# Side-chain changes in a minibinder against Chryseobacterium TsaE

A tyrosine flanked by acidic residues marks the site studied here on TsaE, a tRNA threonylcarbamoyladenosine biosynthesis protein from Chryseobacterium. All structures were modelled, and every gain, loss or retention of binding was judged by computation rather than measured.

Target sequence: MNYSINKIEDWQEVVDSIIPELKHNILLLKGNLGAGKTTFTQFLLKNMGSKDEVNSPTYSIVNEYNTEKGKVYHFDLYRLKNIEEVYDIGIEEYLDNSFLCIIEWPEVYEEELYGLNYHTMSIVNTGENREVSFD

Starting 82-residue minibinder: MSKHLKFFKKVVERHFKGTLKVNSIDEAAFLVRRANINLAAILKVGSEEDRKEAIEFYNRLFDEFVRKRGDFARKAIEVMLQ

Structure prediction before any mutation:
Amino acid sequence: MNYSINKIEDWQEVVDSIIPELKHNILLLKGNLGAGKTTFTQFLLKNMGSKDEVNSPTYSIVNEYNTEKGKVYHFDLYRLKNIEEVYDIGIEEYLDNSFLCIIEWPEVYEEELYGLNYHTMSIVNTGENREVSFD
Amino acid sequence: MSKHLKFFKKVVERHFKGTLKVNSIDEAAFLVRRANINLAAILKVGSEEDRKEAIEFYNRLFDEFVRKRGDFARKAIEVMLQ
Repeated sequence: MNYSINKIEDWQEVVDSIIPELKHNILLLKGNLGAGKTTFTQFLLKNMGSKDEVNSPTYSIVNEYNTEKGKVYHFDLYRLKNIEEVYDIGIEEYLDNSFLCIIEWPEVYEEELYGLNYHTMSIVNTGENREVSFD
Repeated sequence: MSKHLKFFKKVVERHFKGTLKVNSIDEAAFLVRRANINLAAILKVGSEEDRKEAIEFYNRLFDEFVRKRGDFARKAIEVMLQ
């Protein structure tokens, strides 16, 4: 599924389309700095009934949100250097106890998702707008 | 069970389940290599108890791969060791 984001309100259409298509509890969220990953997450969690302010987890590594659908964990793995550092997070336990785990910068962990089903969203800033793919 | 050992067992079990299903020697070698990377990781970050249990768990799954896939497993291990 593909979308173009020309203004911030366009994220609502993306979220409305994606929520009924969430078949797995893992969403890999890919995009460069400033691509709109946190903005997307804000719209997503608001639509799922979260009352919490959504902040980037770049420094906290993981933020937890309670929604009408269940717990959502938002990870940013950008600062992790290797798989050894991923062990200290305990991310597999979060996967077991969540409605959804949103994982930004998943490369350090992605190969270890072998055998699991997950969604991938990619956000590309084209300079004029953002192009979004979801599968 | 510790969070390190939980992570290790879940990931490595998926790798070795894959080795029982795939038909590509290169793909099987990749999966064993991933399992080995995770073994090295838990040996570095885990407790003494974690390390002992991780080695035992890994060996059971590795032995199953070799036993069930025979010559395919031997070829995959040769590729992985390159």

The binder met the target with two helices. Helix 1 ran from the target's Tyr87 and Asp88 past Glu92 to the loop at Tyr114, while helix 2 faced Glu84, Tyr87, Glu111 and Glu112. Each trial changed the binder and was compared with the running best, initially the starting design.

## Trial 1. Ile42→Ala

In the Ile42→Ala variant, predicted recognition of the target was far poorer. Ile42, in helix 2, had rested against the target's Tyr87, and the variant could not be placed reliably. The small alanine may have left the ring, or the binder's own helices, less well supported.

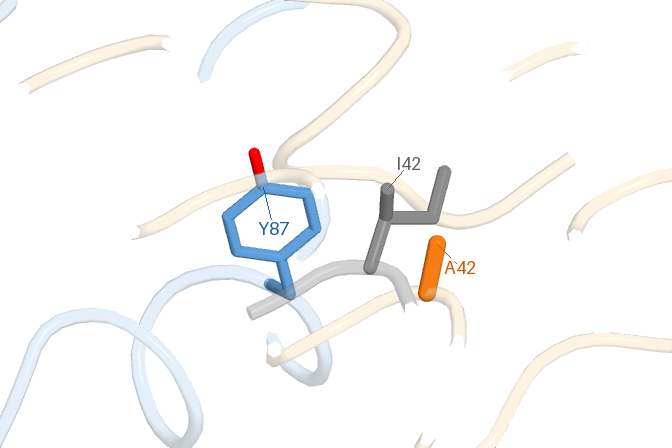
Ile42→Ala overlaid on the earlier pose near Tyr87, with the old side chain gray, the new one orange and the target blue. Throughout, dashed lines are the polar contacts of just the one model drawn; the text goes by what most predictions agree on, which may be fewer bonds.

## Trial 2. Phe30→Leu/Leu31→Phe

With Phe30→Leu/Leu31→Phe, the modelled association deteriorated sharply. These helix 2 neighbours had lain against the target's Glu111 and Tyr114, respectively, and no dependable complex emerged after the exchange. Overall composition was unchanged, suggesting that the placement of shapes mattered, although neither change was isolated.

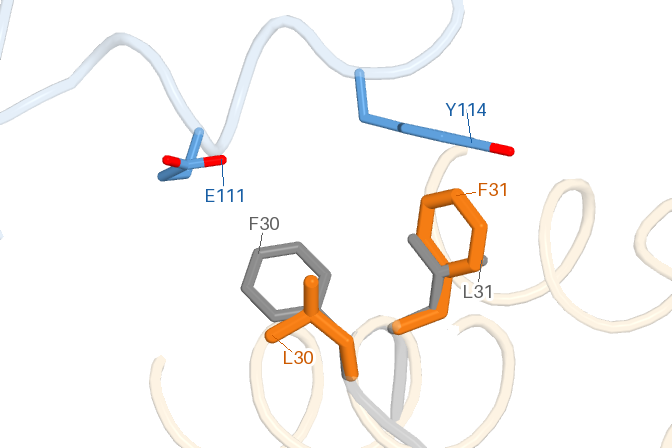
Phe30→Leu/Leu31→Phe overlaid on the earlier pose beside the target's Glu111 and Tyr114.

## Trial 3. Phe7→Leu

Given Phe7→Leu, computed binding dropped steeply. Phe7 reached from helix 1 into a largely hydrophobic patch formed by the target's Ile83, Val86, Tyr87, Ile91, Glu92 and Tyr109. With leucine, the binder's position became uncertain. Hydrophobicity alone was apparently insufficient, and the patch probably needed the broad, flat ring.

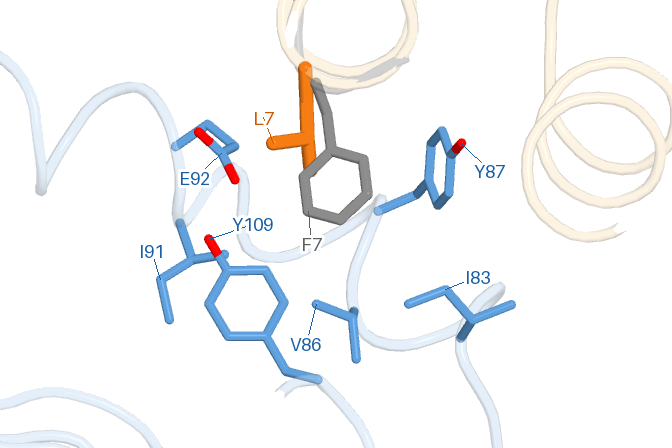
Phe7→Leu overlaid on the earlier pose among the target's Ile83, Val86, Tyr87, Ile91, Glu92 and Tyr109.

## Trial 4. His4→Tyr

After His4→Tyr, the predicted affinity was higher. His4, in helix 1, had touched the target's Tyr87 and hydrogen-bonded to Asp88. Tyrosine preserved both interactions and also lay against Asp88, so its larger ring plausibly covered more surface without sacrificing polar bonding. This variant became the running best.

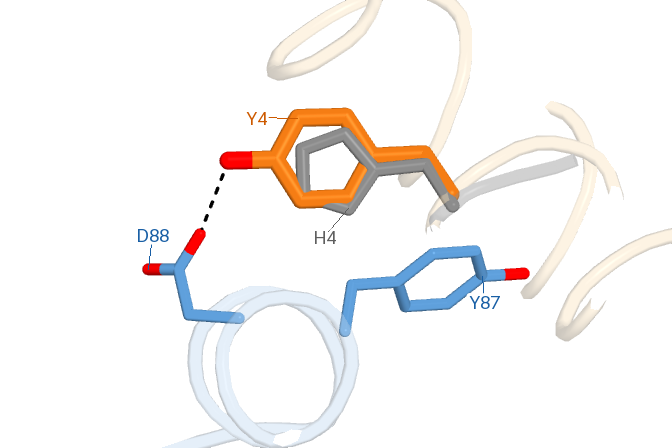
His4→Tyr beside the target's Tyr87 and Asp88.

## Trial 5. His15→Gln/Val45→Ile

His15→Gln/Val45→Ile likely favored complex formation, according to the prediction. Gln15, in helix 1, retained histidine's hydrogen bond to the target's Glu112. In helix 2, Val45 had by then touched only Glu84, whereas the longer isoleucine also reached Tyr87. Elsewhere, the binder's Phe7 lost contact with Ile83, Lys10 with Glu92, and Lys44 gave up its salt bridge to Glu84. Better coverage of Tyr87 may have outweighed these losses, but neither change could be credited alone. Both were carried into the running best.

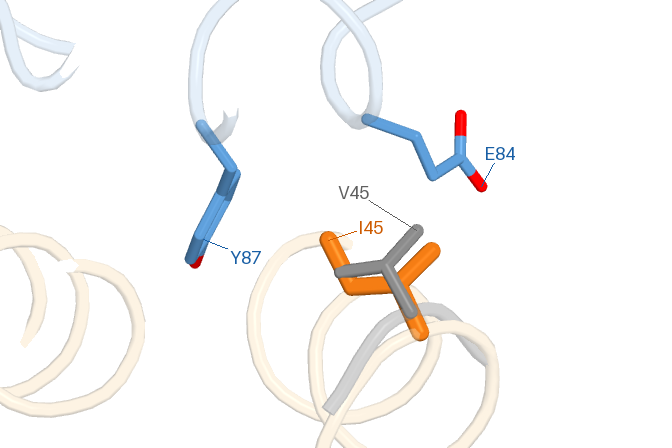
Val45→Ile beside the target's Glu84 and Tyr87.

## Trial 6. Asp26→Glu/Val32→Leu

The Asp26→Glu/Val32→Leu variant was predicted to bind about as tightly as the running best. Neither helix 2 position made lasting contact with the target before or after, which probably explained the tolerance of these conservative changes. They were not retained.

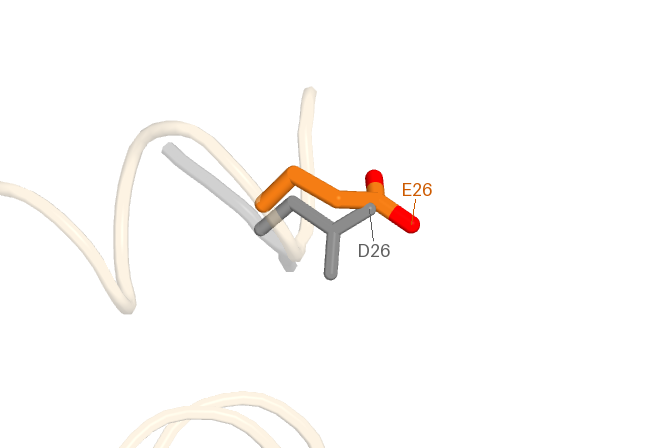
Asp26→Glu, with no target residue near enough to be drawn.

## Trial 7. Lys10→Arg/Phe30→Leu

In the Lys10→Arg/Phe30→Leu variant, computed recognition was much poorer. Lys10 had formed a salt bridge from helix 1 to the target's Asp96, and Phe30 had covered Glu111. No trustworthy arrangement was obtained, even though arginine preserved the charge. Phe30→Leu was shared with trial 2, making loss of that ring a plausible but unproven cause.

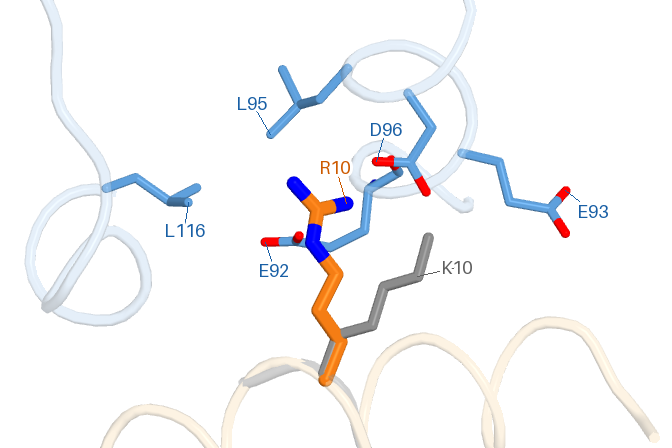
Lys10→Arg overlaid on the earlier pose near the target's Glu92, Glu93, Leu95, Asp96 and Leu116.

## Trial 8. Gln15→Tyr/Arg34→Asn

With Gln15→Tyr/Arg34→Asn, the predicted association weakened greatly. Both original residues had engaged the target's Glu112, Gln15 by a hydrogen bond and Arg34 by a salt bridge from helix 2, where it also leaned on Glu111. The variant's placement was unresolved. Asparagine lacked arginine's charge and reach, and tyrosine may have crowded the glutamate; either could have contributed.

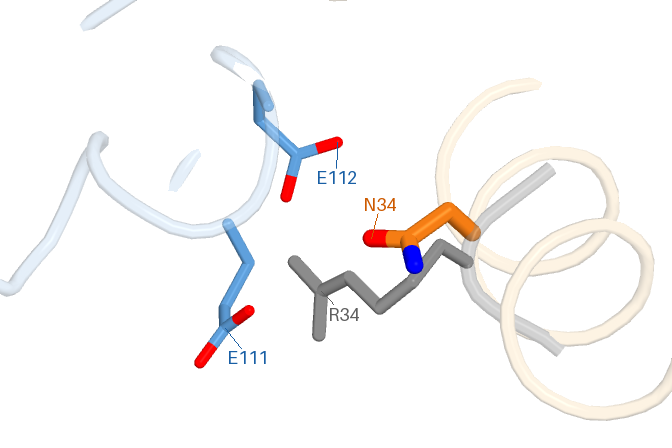
Arg34→Asn overlaid on the earlier pose beside the target's Glu111 and Glu112.

## Trial 9. Tyr4→Ala/Phe7→Gln

Given Tyr4→Ala/Phe7→Gln, modelled binding fell heavily. The changes removed the ring bonded to the target's Asp88 and the ring seated among Val86, Ile91 and Tyr109, both of which had touched Tyr87. No convincing complex remained. A methyl group and a polar amide were presumably poor substitutes, though their effects were not separable.

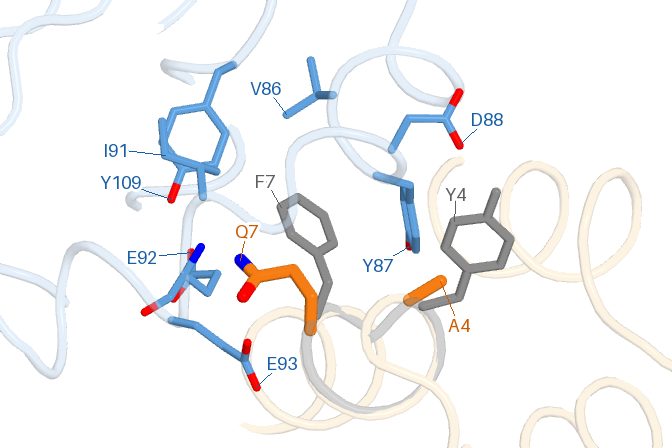
Tyr4→Ala/Phe7→Gln overlaid on the earlier pose near the target's Val86, Tyr87, Asp88, Ile91, Glu92, Glu93 and Tyr109.

## Trial 10. Asn38→Asp/Ile42→Lys

After Asn38→Asp/Ile42→Lys, the expected affinity was far lower. Asn38, in helix 2, had hydrogen-bonded to the target's Tyr87 and Glu112, while Ile42 now only grazed Tyr87. The variant could not be positioned with confidence. Aspartate would put a negative charge beside Glu112, and lysine a charge in a formerly nonpolar position, so both changes were suspect.

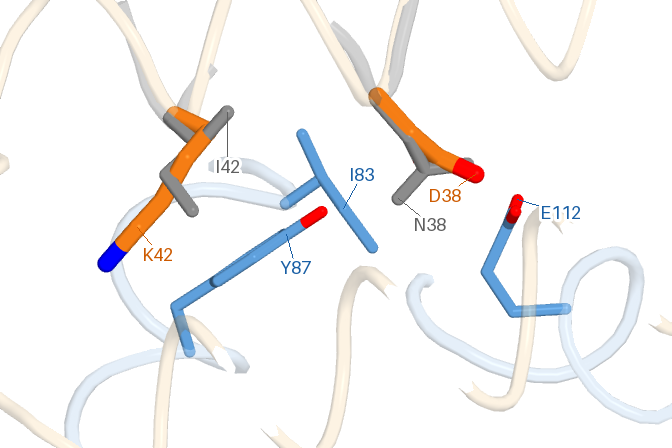
Asn38→Asp/Ile42→Lys overlaid on the earlier pose near the target's Ile83, Tyr87 and Glu112.

## Trial 11. Lys6→Met/Arg14→Ala

Lys6→Met/Arg14→Ala was predicted to strongly disfavor complex formation. In helix 1, Lys6 had paired with the target's Glu93. Arg14 had formed a salt bridge with Glu92, hydrogen-bonded to the backbone of Glu112 and Tyr114, and lain along Tyr114, Gly115 and Leu116. Met6 merely brushed Asp96, and Ala14 scarcely reached Tyr114. The binder's Val11 also lost Glu92, and new contacts from Phe7 and Lys10 apparently could not compensate.

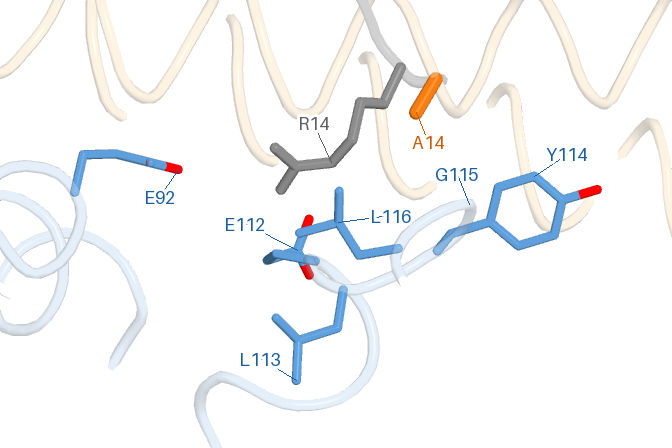
Arg14→Ala beside the target's Glu92 and the segment from Glu112 to Leu116.

## Trial 12. Val32→Leu

Taken alone, the Val32→Leu variant was expected to bind about as tightly as the running best. Neither side chain engaged the target steadily, in agreement with trial 6, and the change was not carried forward.

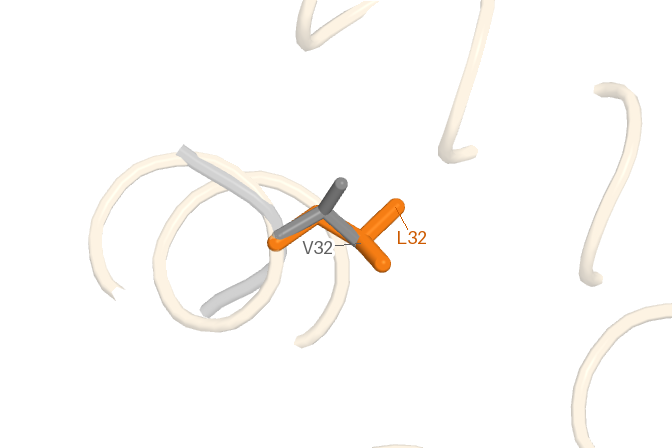
Val32→Leu, with no target residue within drawing range.

## Trial 13. Lys6→Leu/Arg34→Gln

In the Lys6→Leu/Arg34→Gln variant, modelled recognition was far poorer. Neutral side chains replaced the binder's salt-bridge partners for Glu93 and Glu112, and no reliable binding geometry was found. Reduced charge complementarity with this acidic surface was a reasonable explanation, although neither position was ever changed alone.

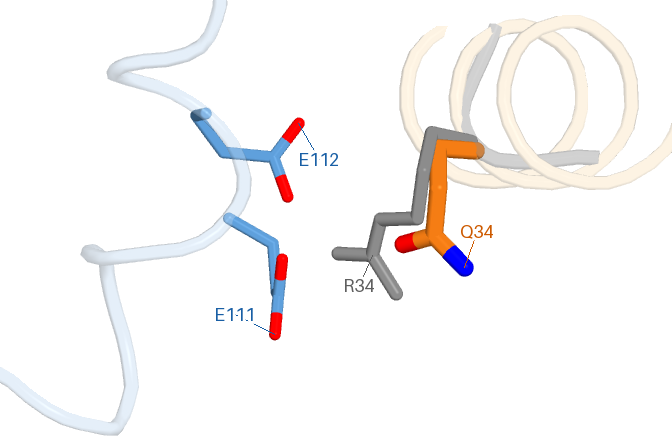
Arg34→Gln overlaid on the earlier pose beside the target's Glu111 and Glu112.

## Trial 14. Arg14→Ser

With Arg14→Ser, the computed association deteriorated substantially. Serine kept a hydrogen bond to the backbone of the target's Tyr114 but lost arginine's other interactions, including the salt bridge to Glu92. The binder's Lys6 took over Asp96 from Lys10, while Val11 and Phe30 lost their contacts with Glu92 and Glu111. This single change suggested that position 14 needed length and charge to span the gap between Glu92 and the loop.

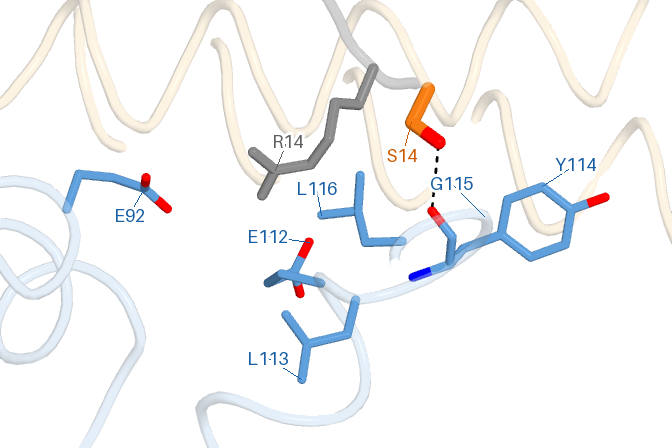
Arg14→Ser beside the target's Glu92 and the segment from Glu112 to Leu116.

## Trial 15. Tyr4→Arg

Given Tyr4→Arg, predicted binding dropped sharply. Tyr4 had covered the target's Tyr87 and Asp88 and hydrogen-bonded to the latter. Arginine could in principle have paired with Asp88, yet the complex became ill-defined. Since histidine and tyrosine had both been accommodated, a ring seemed more valuable here than a complementary charge.

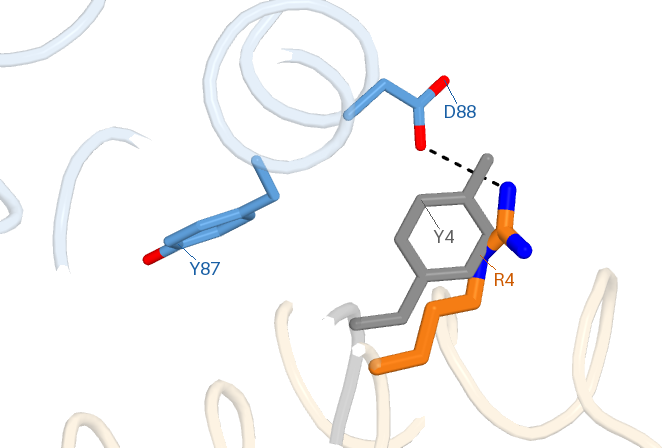
Tyr4→Arg near the target's Tyr87 and Asp88.

## Trial 16. Lys3→Asn/Arg14→Gln

After Lys3→Asn/Arg14→Gln, the computed affinity was much lower. Lys3, early in helix 1, had lain against the target's Asp88 and hydrogen-bonded to its backbone, while Arg14 had linked Glu92 to the loop. The shorter, neutral amides yielded no credible placement. In light of trial 14, losing Arg14 may have sufficed, leaving the importance of Lys3 open.

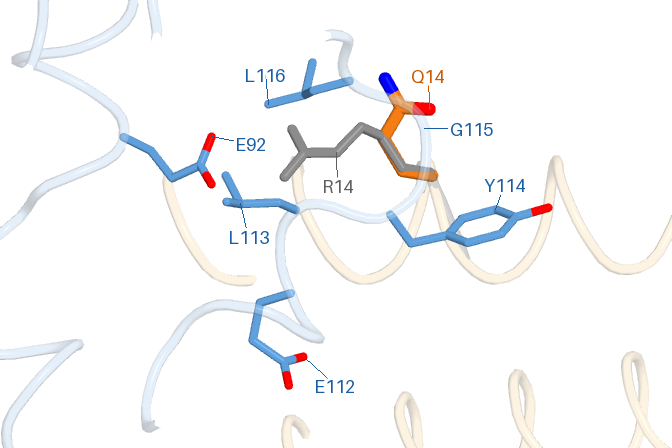
Arg14→Gln overlaid on the earlier pose beside the target's Glu92 and the segment from Glu112 to Leu116.

## Trial 17. Tyr4→Gln/Phe8→Ile

Tyr4→Gln/Phe8→Ile greatly disfavored complex formation in the prediction. Both helix 1 rings had rested against the target's Tyr87, and without them the binding mode was uncertain. Glutamine could still donate a hydrogen bond and isoleucine was still hydrophobic, so lost aromatic surface was a plausible cause, at either position or both.

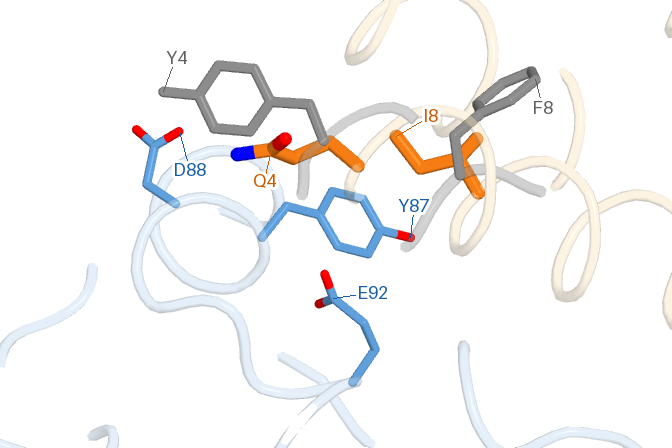
Tyr4→Gln/Phe8→Ile near the target's Tyr87, Asp88 and Glu92.

## The final design and the preferences of the site

The best design overall came from trial 5 and carried His4→Tyr/His15→Gln/Val45→Ile. It had a confidently modelled interface and was predicted to bind far better than the starting design.

Final sequence: MSKYLKFFKKVVERQFKGTLKVNSIDEAAFLVRRANINLAAILKIGSEEDRKEAIEFYNRLFDEFVRKRGDFARKAIEVMLQ

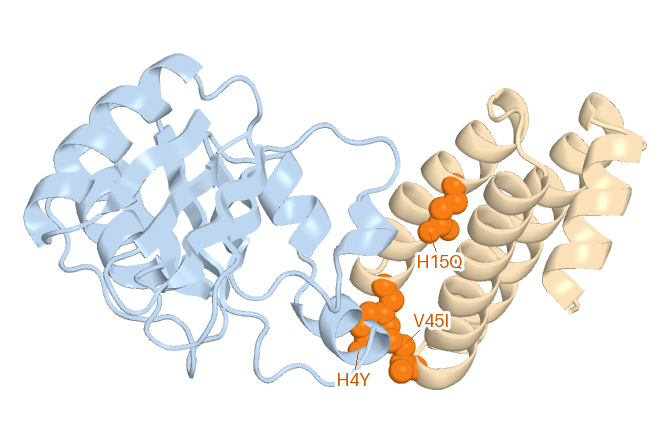
The final complex, with the target pale blue, the binder pale orange and the side chains changed from the start as orange spheres.

The predictions favored a binder that enclosed the target's Tyr87 and answered the surrounding carboxylates. Single changes gave the firmest evidence: phenylalanine at binder position 7 for the hydrophobic patch, tyrosine at 4 for Tyr87 and Asp88, arginine at 14 for Glu92 and the loop, and isoleucine rather than alanine at 42. Paired changes more tentatively supported Gln15 and Ile45, rings at 8 and 30, positive charges at 6 and 34, and a neutral amide at 38. Positions 26 and 32 tolerated conservative changes without benefit. The predictions argued against replacing the interface rings with non-aromatic side chains, shortening or neutralizing Arg14 and, less certainly, placing a negative charge beside the target's Glu112.